# Designing a minibinder against the KH-like domain of Der

The target is the GTPase Der C-terminal KH-domain-like domain-containing protein from Bacteroidota.

Target sequence: MKAVTGEVPTSELNTVILKAIESYHPPVVRGHPVKIKFVTQLPTATPSFAFFCNFPDDIKTPYRNYLENQLRSKFPLSGVPVRIYFRQK

Starting minibinder: DGGGNDEFTENLIKIMENQSEVAEDLAKRYPLSREIRRLRRRAKRLFRDFYRELKKGSSKKLLRRLINKALRAFNRVLVKIVIKLLSQ

Predicted structure:
Amino acid sequence: MKAVTGEVPTSELNTVILKAIESYHPPVVRGHPVKIKFVTQLPTATPSFAFFCNFPDDIKTPYRNYLENQLRSKFPLSGVPVRIYFRQK
Amino acid sequence: DGGGNDEFTENLIKIMENQSEVAEDLAKRYPLSREIRRLRRRAKRLFRDFYRELKKGSSKKLLRRLINKALRAFNRVLVKIVIKLLSQ
């Protein structure tokens, strides 16, 4: 099962993401800060990640791409499509 | 001093606390199936077990094992909720 999905451990995933957010916070949109609290990987063939945050609609493409690039820099996702979802916590 | 060594453990605790907060917020917002509620109770027990062992001064190896168990258990809760929401 694990070999088929290529699952990333939750603690490692969140360590990477929390560090990425500390390095570059989401831009303020509509006058309030966007806060991303947690990320989980979904059990899908295409690597898919759900980010839980207070204002998911305010995370725009440049910041979504920043998060994707951070994931790709740490995990073996080169050349593989990645799905990213933002969910209201 | 424990800065370097404790930093890793402190990050894991923060991650677990964030995960628990997200799971609690989702539980307030959405009706959860009996299965998901049972998984959430198990995850909360693992969180309590971790803090109990931390207060005892248990080994770093045991504490990391318990944190990782709690993170996996909470992750299962979150994954099931997200999959259910996407299927609607």

All structures and outcomes here are computed predictions, untested by experiment.

## Around the target's helix and sheet

The first mutant swaps two binder leucines, L26D and L71I, and predicted affinity falls sharply. In the starting design, L26 rests against target F52 and L71 against target S11. The mutant cannot be placed reliably, so its contacts are unknown. Putting a charge beside an aromatic ring is a plausible cost, though either swap could be responsible. The starting design remains the baseline, the best design so far, on which each new mutant is built.

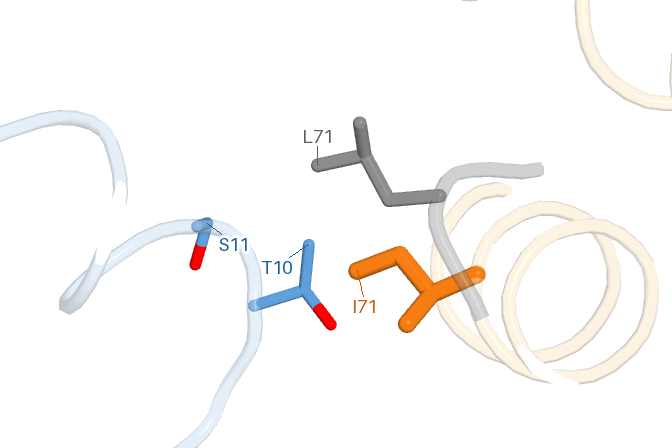
L71I near target T10 and S11, with the mutant overlaid on the earlier pose, the old side chain gray, the new one orange and target residues blue. Dashes in these pictures mark polar contacts in a single prediction; only those that persist from model to model count as bonds in the text.

With N18Q and Q19I, computed binding goes down. Binder N18 donates or accepts a hydrogen bond at the backbone of target K37. The longer glutamine still touches that residue but loses the bond, which may explain the decline. Binder position 19 meets target F38 either way.

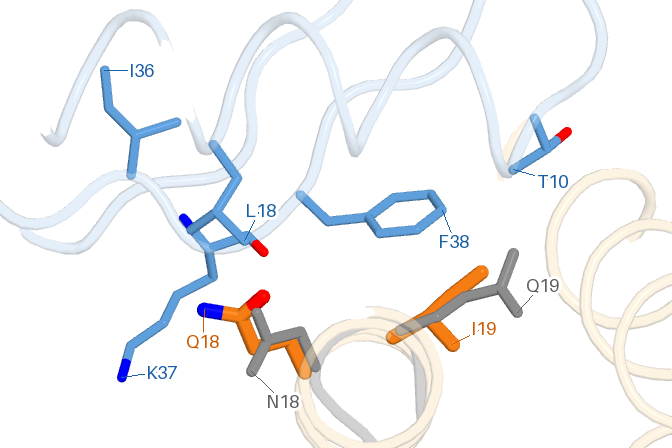
N18Q and Q19I, with target T10, L18, I36, K37 and F38.

The pair L12N and V82W is computed to be strongly unfavorable. Binder position 12 only grazes target S11, before and after. V82 sits against target L42 and F52, and tryptophan extends to target A50, Y85 and R87 as well. More contact need not mean a better fit: the ring may crowd the sheet, or asparagine may weaken the binder's first helix.

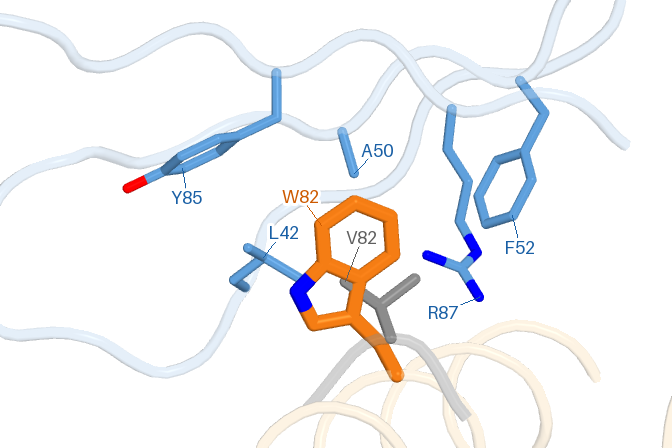
V82W among target L42, A50, F52, Y85 and R87.

Next come I15M, E21R, R29F and V79A, and computed binding drops steeply. No dependable complex emerges. In the baseline, I15 lies against target N14, L18 and F38, E21 pairs with target K37 and K89, R29 hydrogen-bonds to the target's C-terminal backbone, and V79 touches target P43. Reversing a charge beside lysines could be costly, but all these contacts are at risk together.

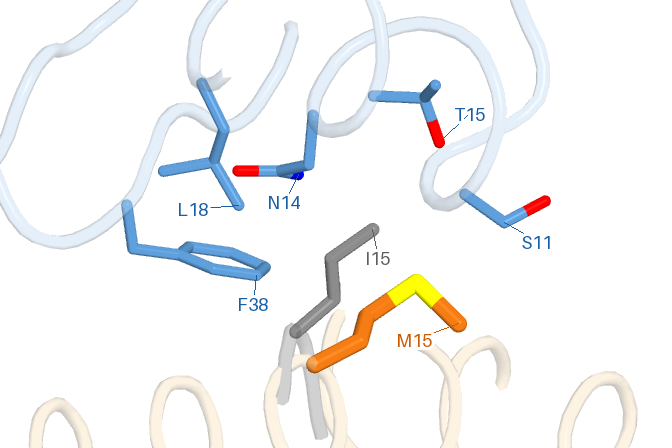
I15M overlaid on the earlier pose, with target S11, N14, T15, L18 and F38.

## The L42–T44 loop and neighboring strands of the target

Predicted affinity rises with F8D and I83M. Binder position 8 has no consistent partner in either form. I83 touches only target P43, whereas the longer, flexible methionine lies along target L42, P43 and T44. Fuller coverage of this loop is a likely reason, although replacing an apparently exposed phenylalanine with aspartate may also help. Both swaps enter the baseline.

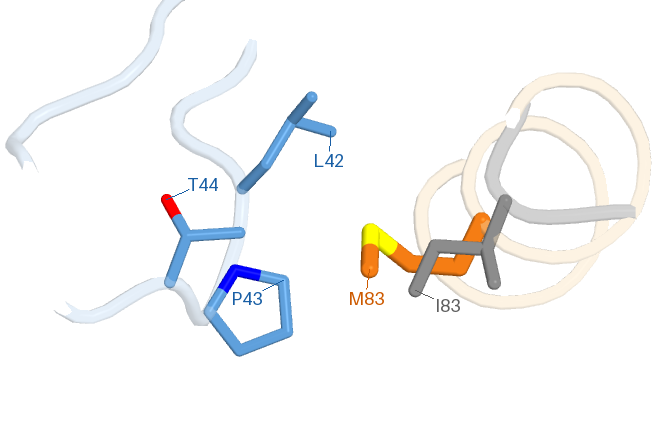
I83M beside target L42, P43 and T44.

When V22T and L85E are made together, computed binding goes down. Threonine keeps valine's contact with target F52, and E85 turns a simple contact with target R87 into a salt bridge. Elsewhere, binder N11 loses its hydrogen bond to target T15, and binder L86 leaves target Y85. An exposed salt bridge competes with water and may not repay such losses.

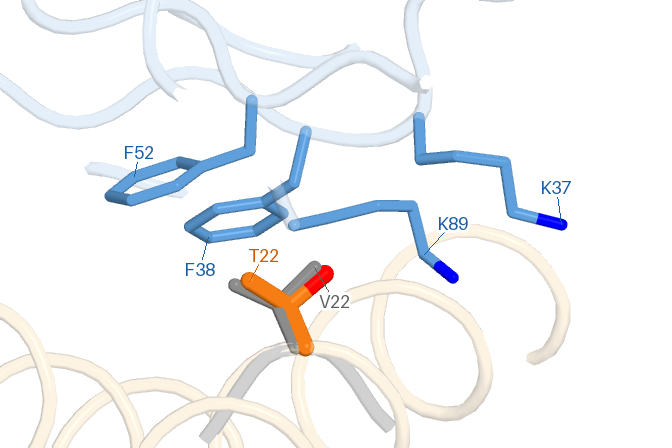
V22T with target K37, F38, F52 and K89.

The mutant carrying Q19M and R29K is computed to be favorable. M19 keeps the contact with target F38, and its nonpolar, sulfur-containing chain plausibly suits the ring better than an amide does. K29 gives up arginine's contact with target Q88 and its hydrogen bond to the backbone of target K89, suggesting that these are dispensable. Binder N11 and L12 also gain contacts with the target's helix. This mutant becomes the baseline.

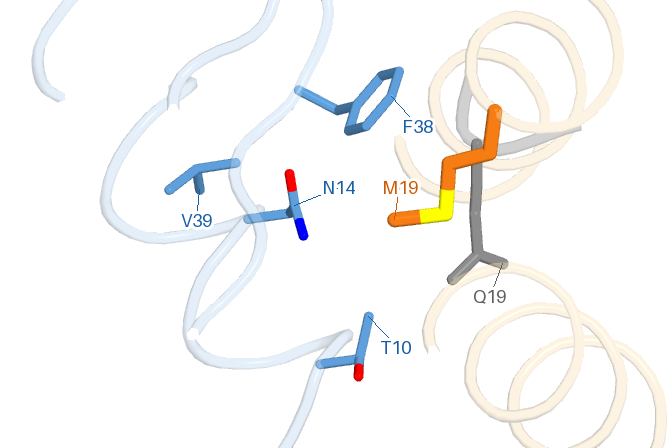
Q19M with target T10, N14, F38 and V39.

## Along the target's helix, from T10 to K19

Combining I15F, D25E, N68Q and V82K sends predicted affinity far down. The binder's placement becomes uncertain, leaving only the old contacts as a guide. I15 fits between the target's helix and target F38, where a ring may be too bulky. V82 touches target L42 and R87, a nonpolar and a positive neighbor that are both poor company for lysine. Binder D25's salt bridge to target K89 and N68's faint contact with target S11 may be disturbed too.

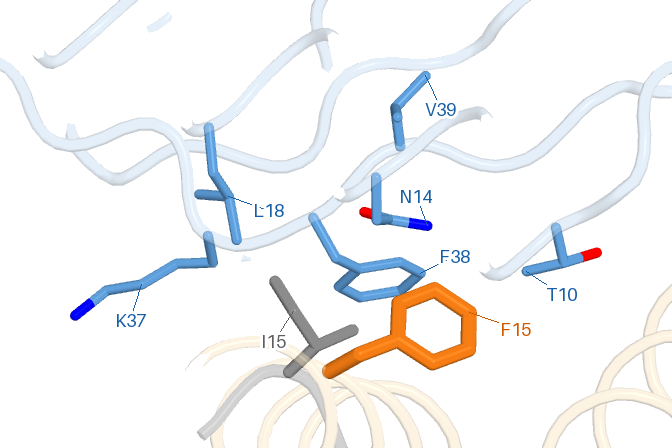
I15F with target T10, N14, L18, K37, F38 and V39.

Computed binding goes down for N11M with L71V. M11 spreads from target L18 to target T15 and K19, while the shorter V71 moves from target S11 to T10. Meanwhile, binder L12 loses target S11, and binder I15 and N18 lose target F38. These losses may outweigh what methionine adds.

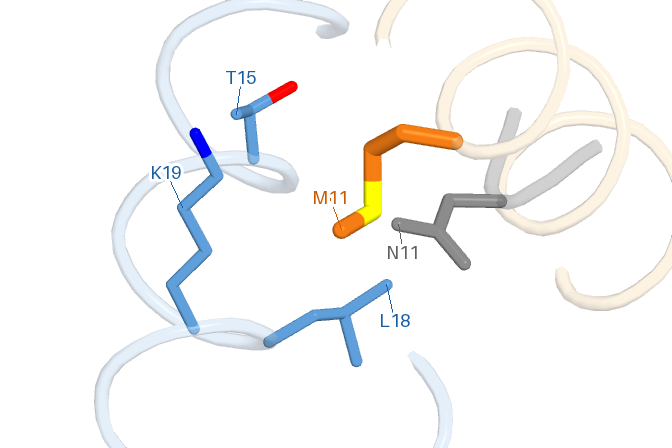
N11M beside target T15, L18 and K19.

The next mutant joins N11M, I15V, V22T and R72E, and predicted affinity rises. Binder R72 hardly reaches target T10, but E72 hydrogen-bonds to both its side chain and its backbone. That threonine begins a helix, where free backbone NH groups generally welcome a carboxylate. M11 lies against target L18 and K19, V15 retains only target N14, and T22 keeps target F38 and F52. Salt bridges also form from binder D8 to target K19 and from binder E21 to target K89, although binder N18 loses its backbone hydrogen bond.

All four swaps are carried forward. N11M and V22T each appeared earlier in an unfavorable pair, a reminder that a combined result does not settle the value of each swap.

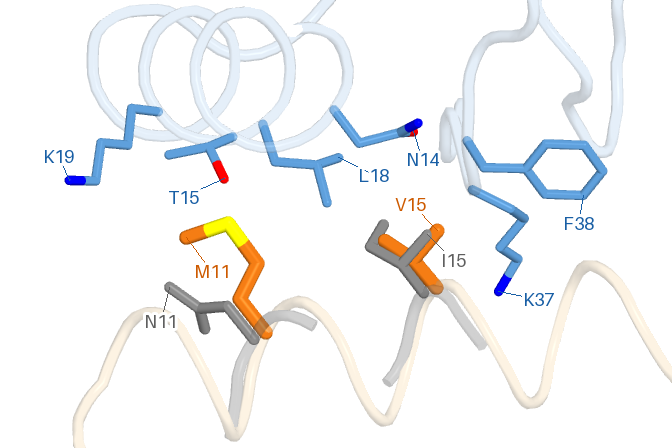
I15V and N11M, with target N14, T15, L18, K19, K37 and F38.

## Around target K37, F38 and F52

N68L and L78V leave computed binding about level. Leucine cannot keep N68's hydrogen bond to target S11, and binder position 78 trades target F38 for F52. New hydrogen bonds from binder N18 and N75, to target K37 and T10 respectively, may compensate. The baseline stays as it is.

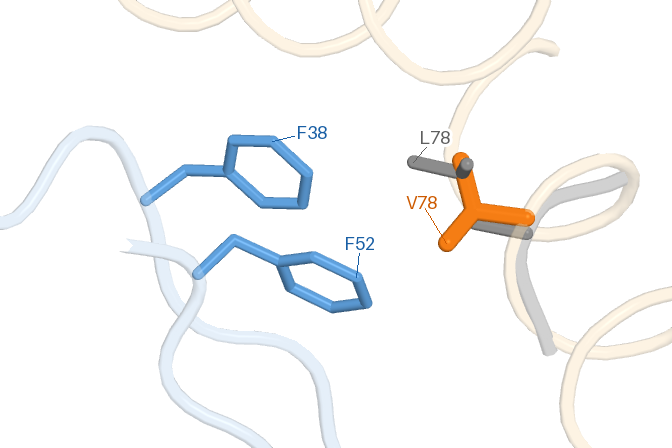
L78V with target F38 and F52.

With V15W and L85F, predicted affinity plunges. Where V15 touches only target N14, tryptophan also meets target I17, L18, I21 and the stretch from I36 to F38. F85 loses leucine's marginal contact with target R87. Binder N18 and L71 shed contacts too, suggesting that the large ring at 15 is accommodated at the expense of the surrounding fit.

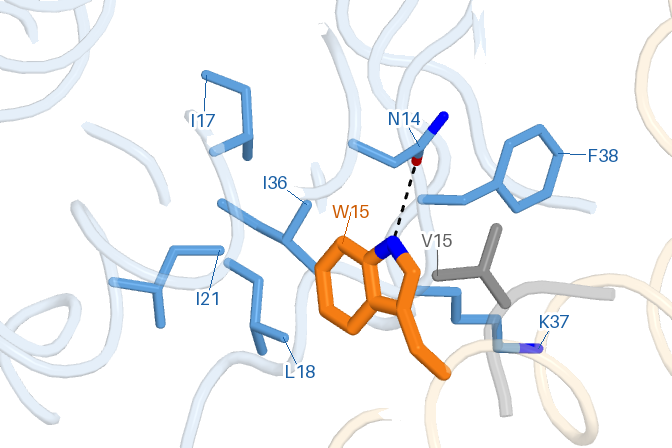
V15W among target N14, I17, L18, I21, I36, K37 and F38.

Together, T22A and M83Q are computed to be unfavorable. Alanine keeps target F38 but no longer reaches target F52. Glutamine retains target P43 while losing L42 and T44 on either side. Since glutamine is nearly as long as methionine, the loop may need nonpolar character as well as reach.

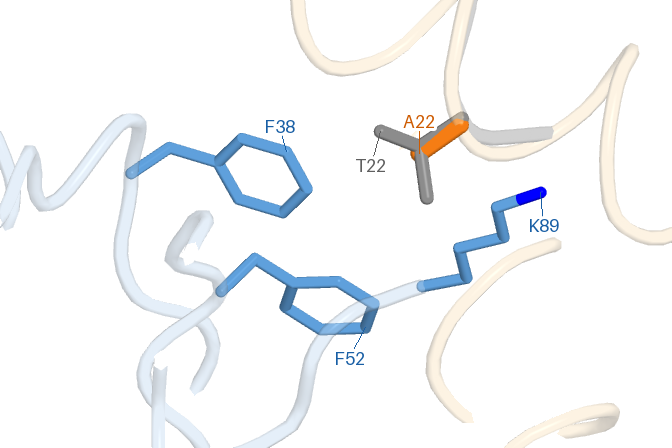
T22A with target F38, F52 and K89.

For N18V with L71M, predicted affinity falls. Binder position 18 still meets target K37, F38 and K89, position 71 still meets target T10 and S11, and contacts are added elsewhere. The contacts therefore do not explain this result.

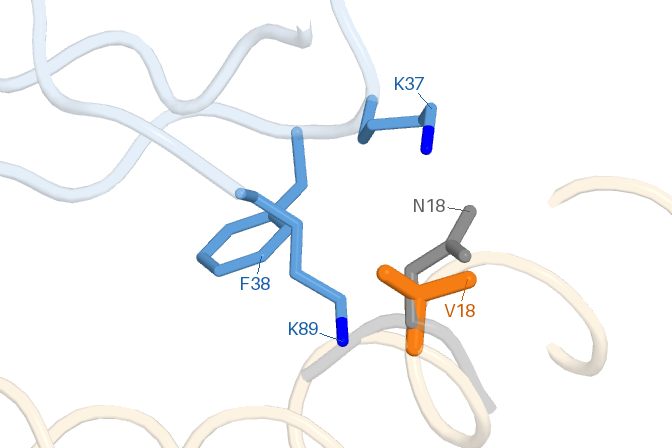
N18V beside target K37, F38 and K89.

A mutant with N18D, L71V, E72R and L85E shows essentially unchanged computed binding. D18 keeps asparagine's neighbors, and its charge may suit target K37 and K89. V71 loses target S11, R72 forfeits the hydrogen bonds to target T10, and E85 gains a salt bridge with target R87. Gains and losses may cancel, and none of these swaps is kept.

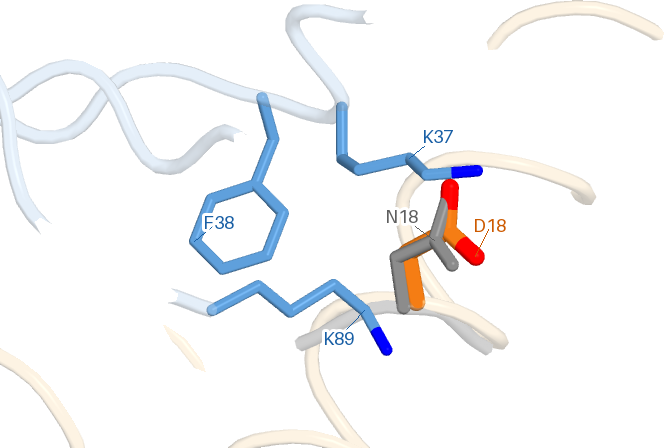
N18D beside target K37, F38 and K89.

## Where the binder's third helix crosses the target

Computed binding goes down sharply with V15I, E72R, L78V and M83L. I15 adds target L18 and V78 adds target F52. However, R72 again loses the hydrogen bonds to target T10, and L83 holds only P43 of the target's loop. Loosening the third helix at separate points may be the problem, though no swap is tested alone.

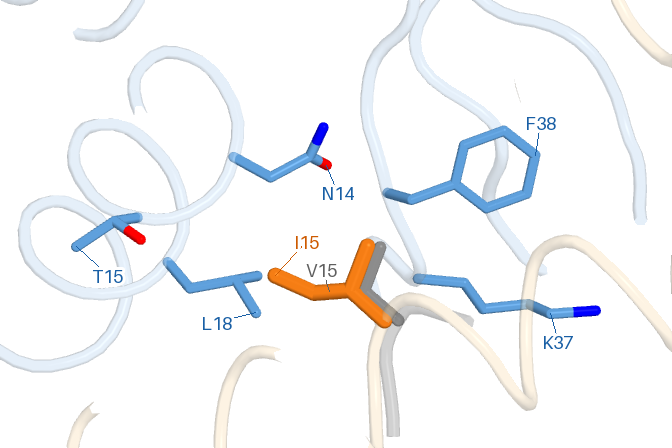
V15I with target N14, T15, L18, K37 and F38.

D8E with V82P is computed to be highly unfavorable. E8 loses the salt bridge to target K19 and merely brushes target T15. P82 has no lasting contact where valine met target L42, F52 and R87, and the binder shifts on the target. Proline lacks the backbone NH that a helix needs, so distortion of the third helix is a reasonable inference.

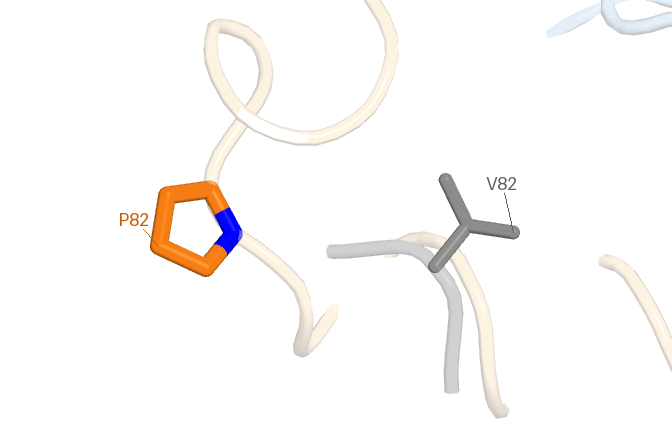
V82P, with the old binder overlaid on the new pose and no target residue near enough to draw.

## The whole interface

The best design overall carries F8D, N11M, I15V, Q19M, V22T, R29K, R72E and I83M. Its predicted binding is far better than the starting design's, and its interface is modelled with confidence.

Final sequence: DGGGNDEDTEMLIKVMENMSETAEDLAKKYPLSREIRRLRRRAKRLFRDFYRELKKGSSKKLLRRLINKALEAFNRVLVKIVMKLLSQ

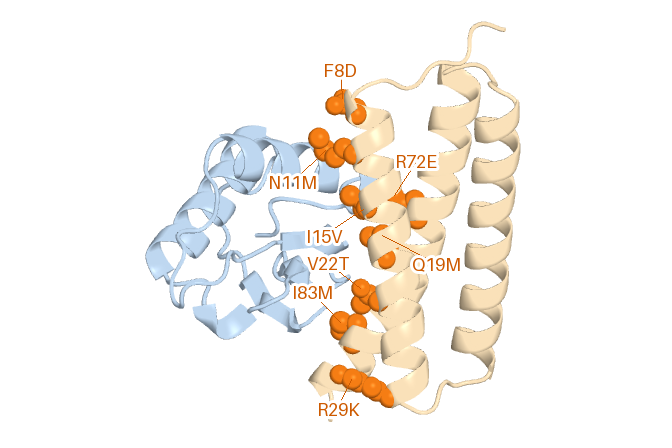
The final complex, with the target pale blue, the binder pale orange and side chains that differ from the start as orange spheres.

Because the swaps always come in groups, preferences at single positions are inferences. The predictions favor a largely nonpolar center made of moderately sized side chains. Binder M19, T22 and L78 cover target F38, while binder T22 and V82 meet target F52. Binder V79, V82 and M83 cover the target's L42–T44 loop, with methionine at 83 spanning more of it than isoleucine, leucine or glutamine.

Along the target's helix, the favored combination has a compact valine at binder position 15, methionine at 11, leucine at 71 and a glutamate at 72 that hydrogen-bonds to target T10. At the rim, acidic binder residues D8 and E21 face target K19 and K89, and position 18 appears to prefer a short polar side chain, asparagine or perhaps aspartate.

The predictions argue against aromatic bulk at binder position 15, against tryptophan, lysine or proline at 82, and against shrinking 22 to alanine. More tentatively, they disfavor a positive charge at 21 and a negative one at 26. Throughout, they favor side chains that fit the available space over ones that simply touch more of the target.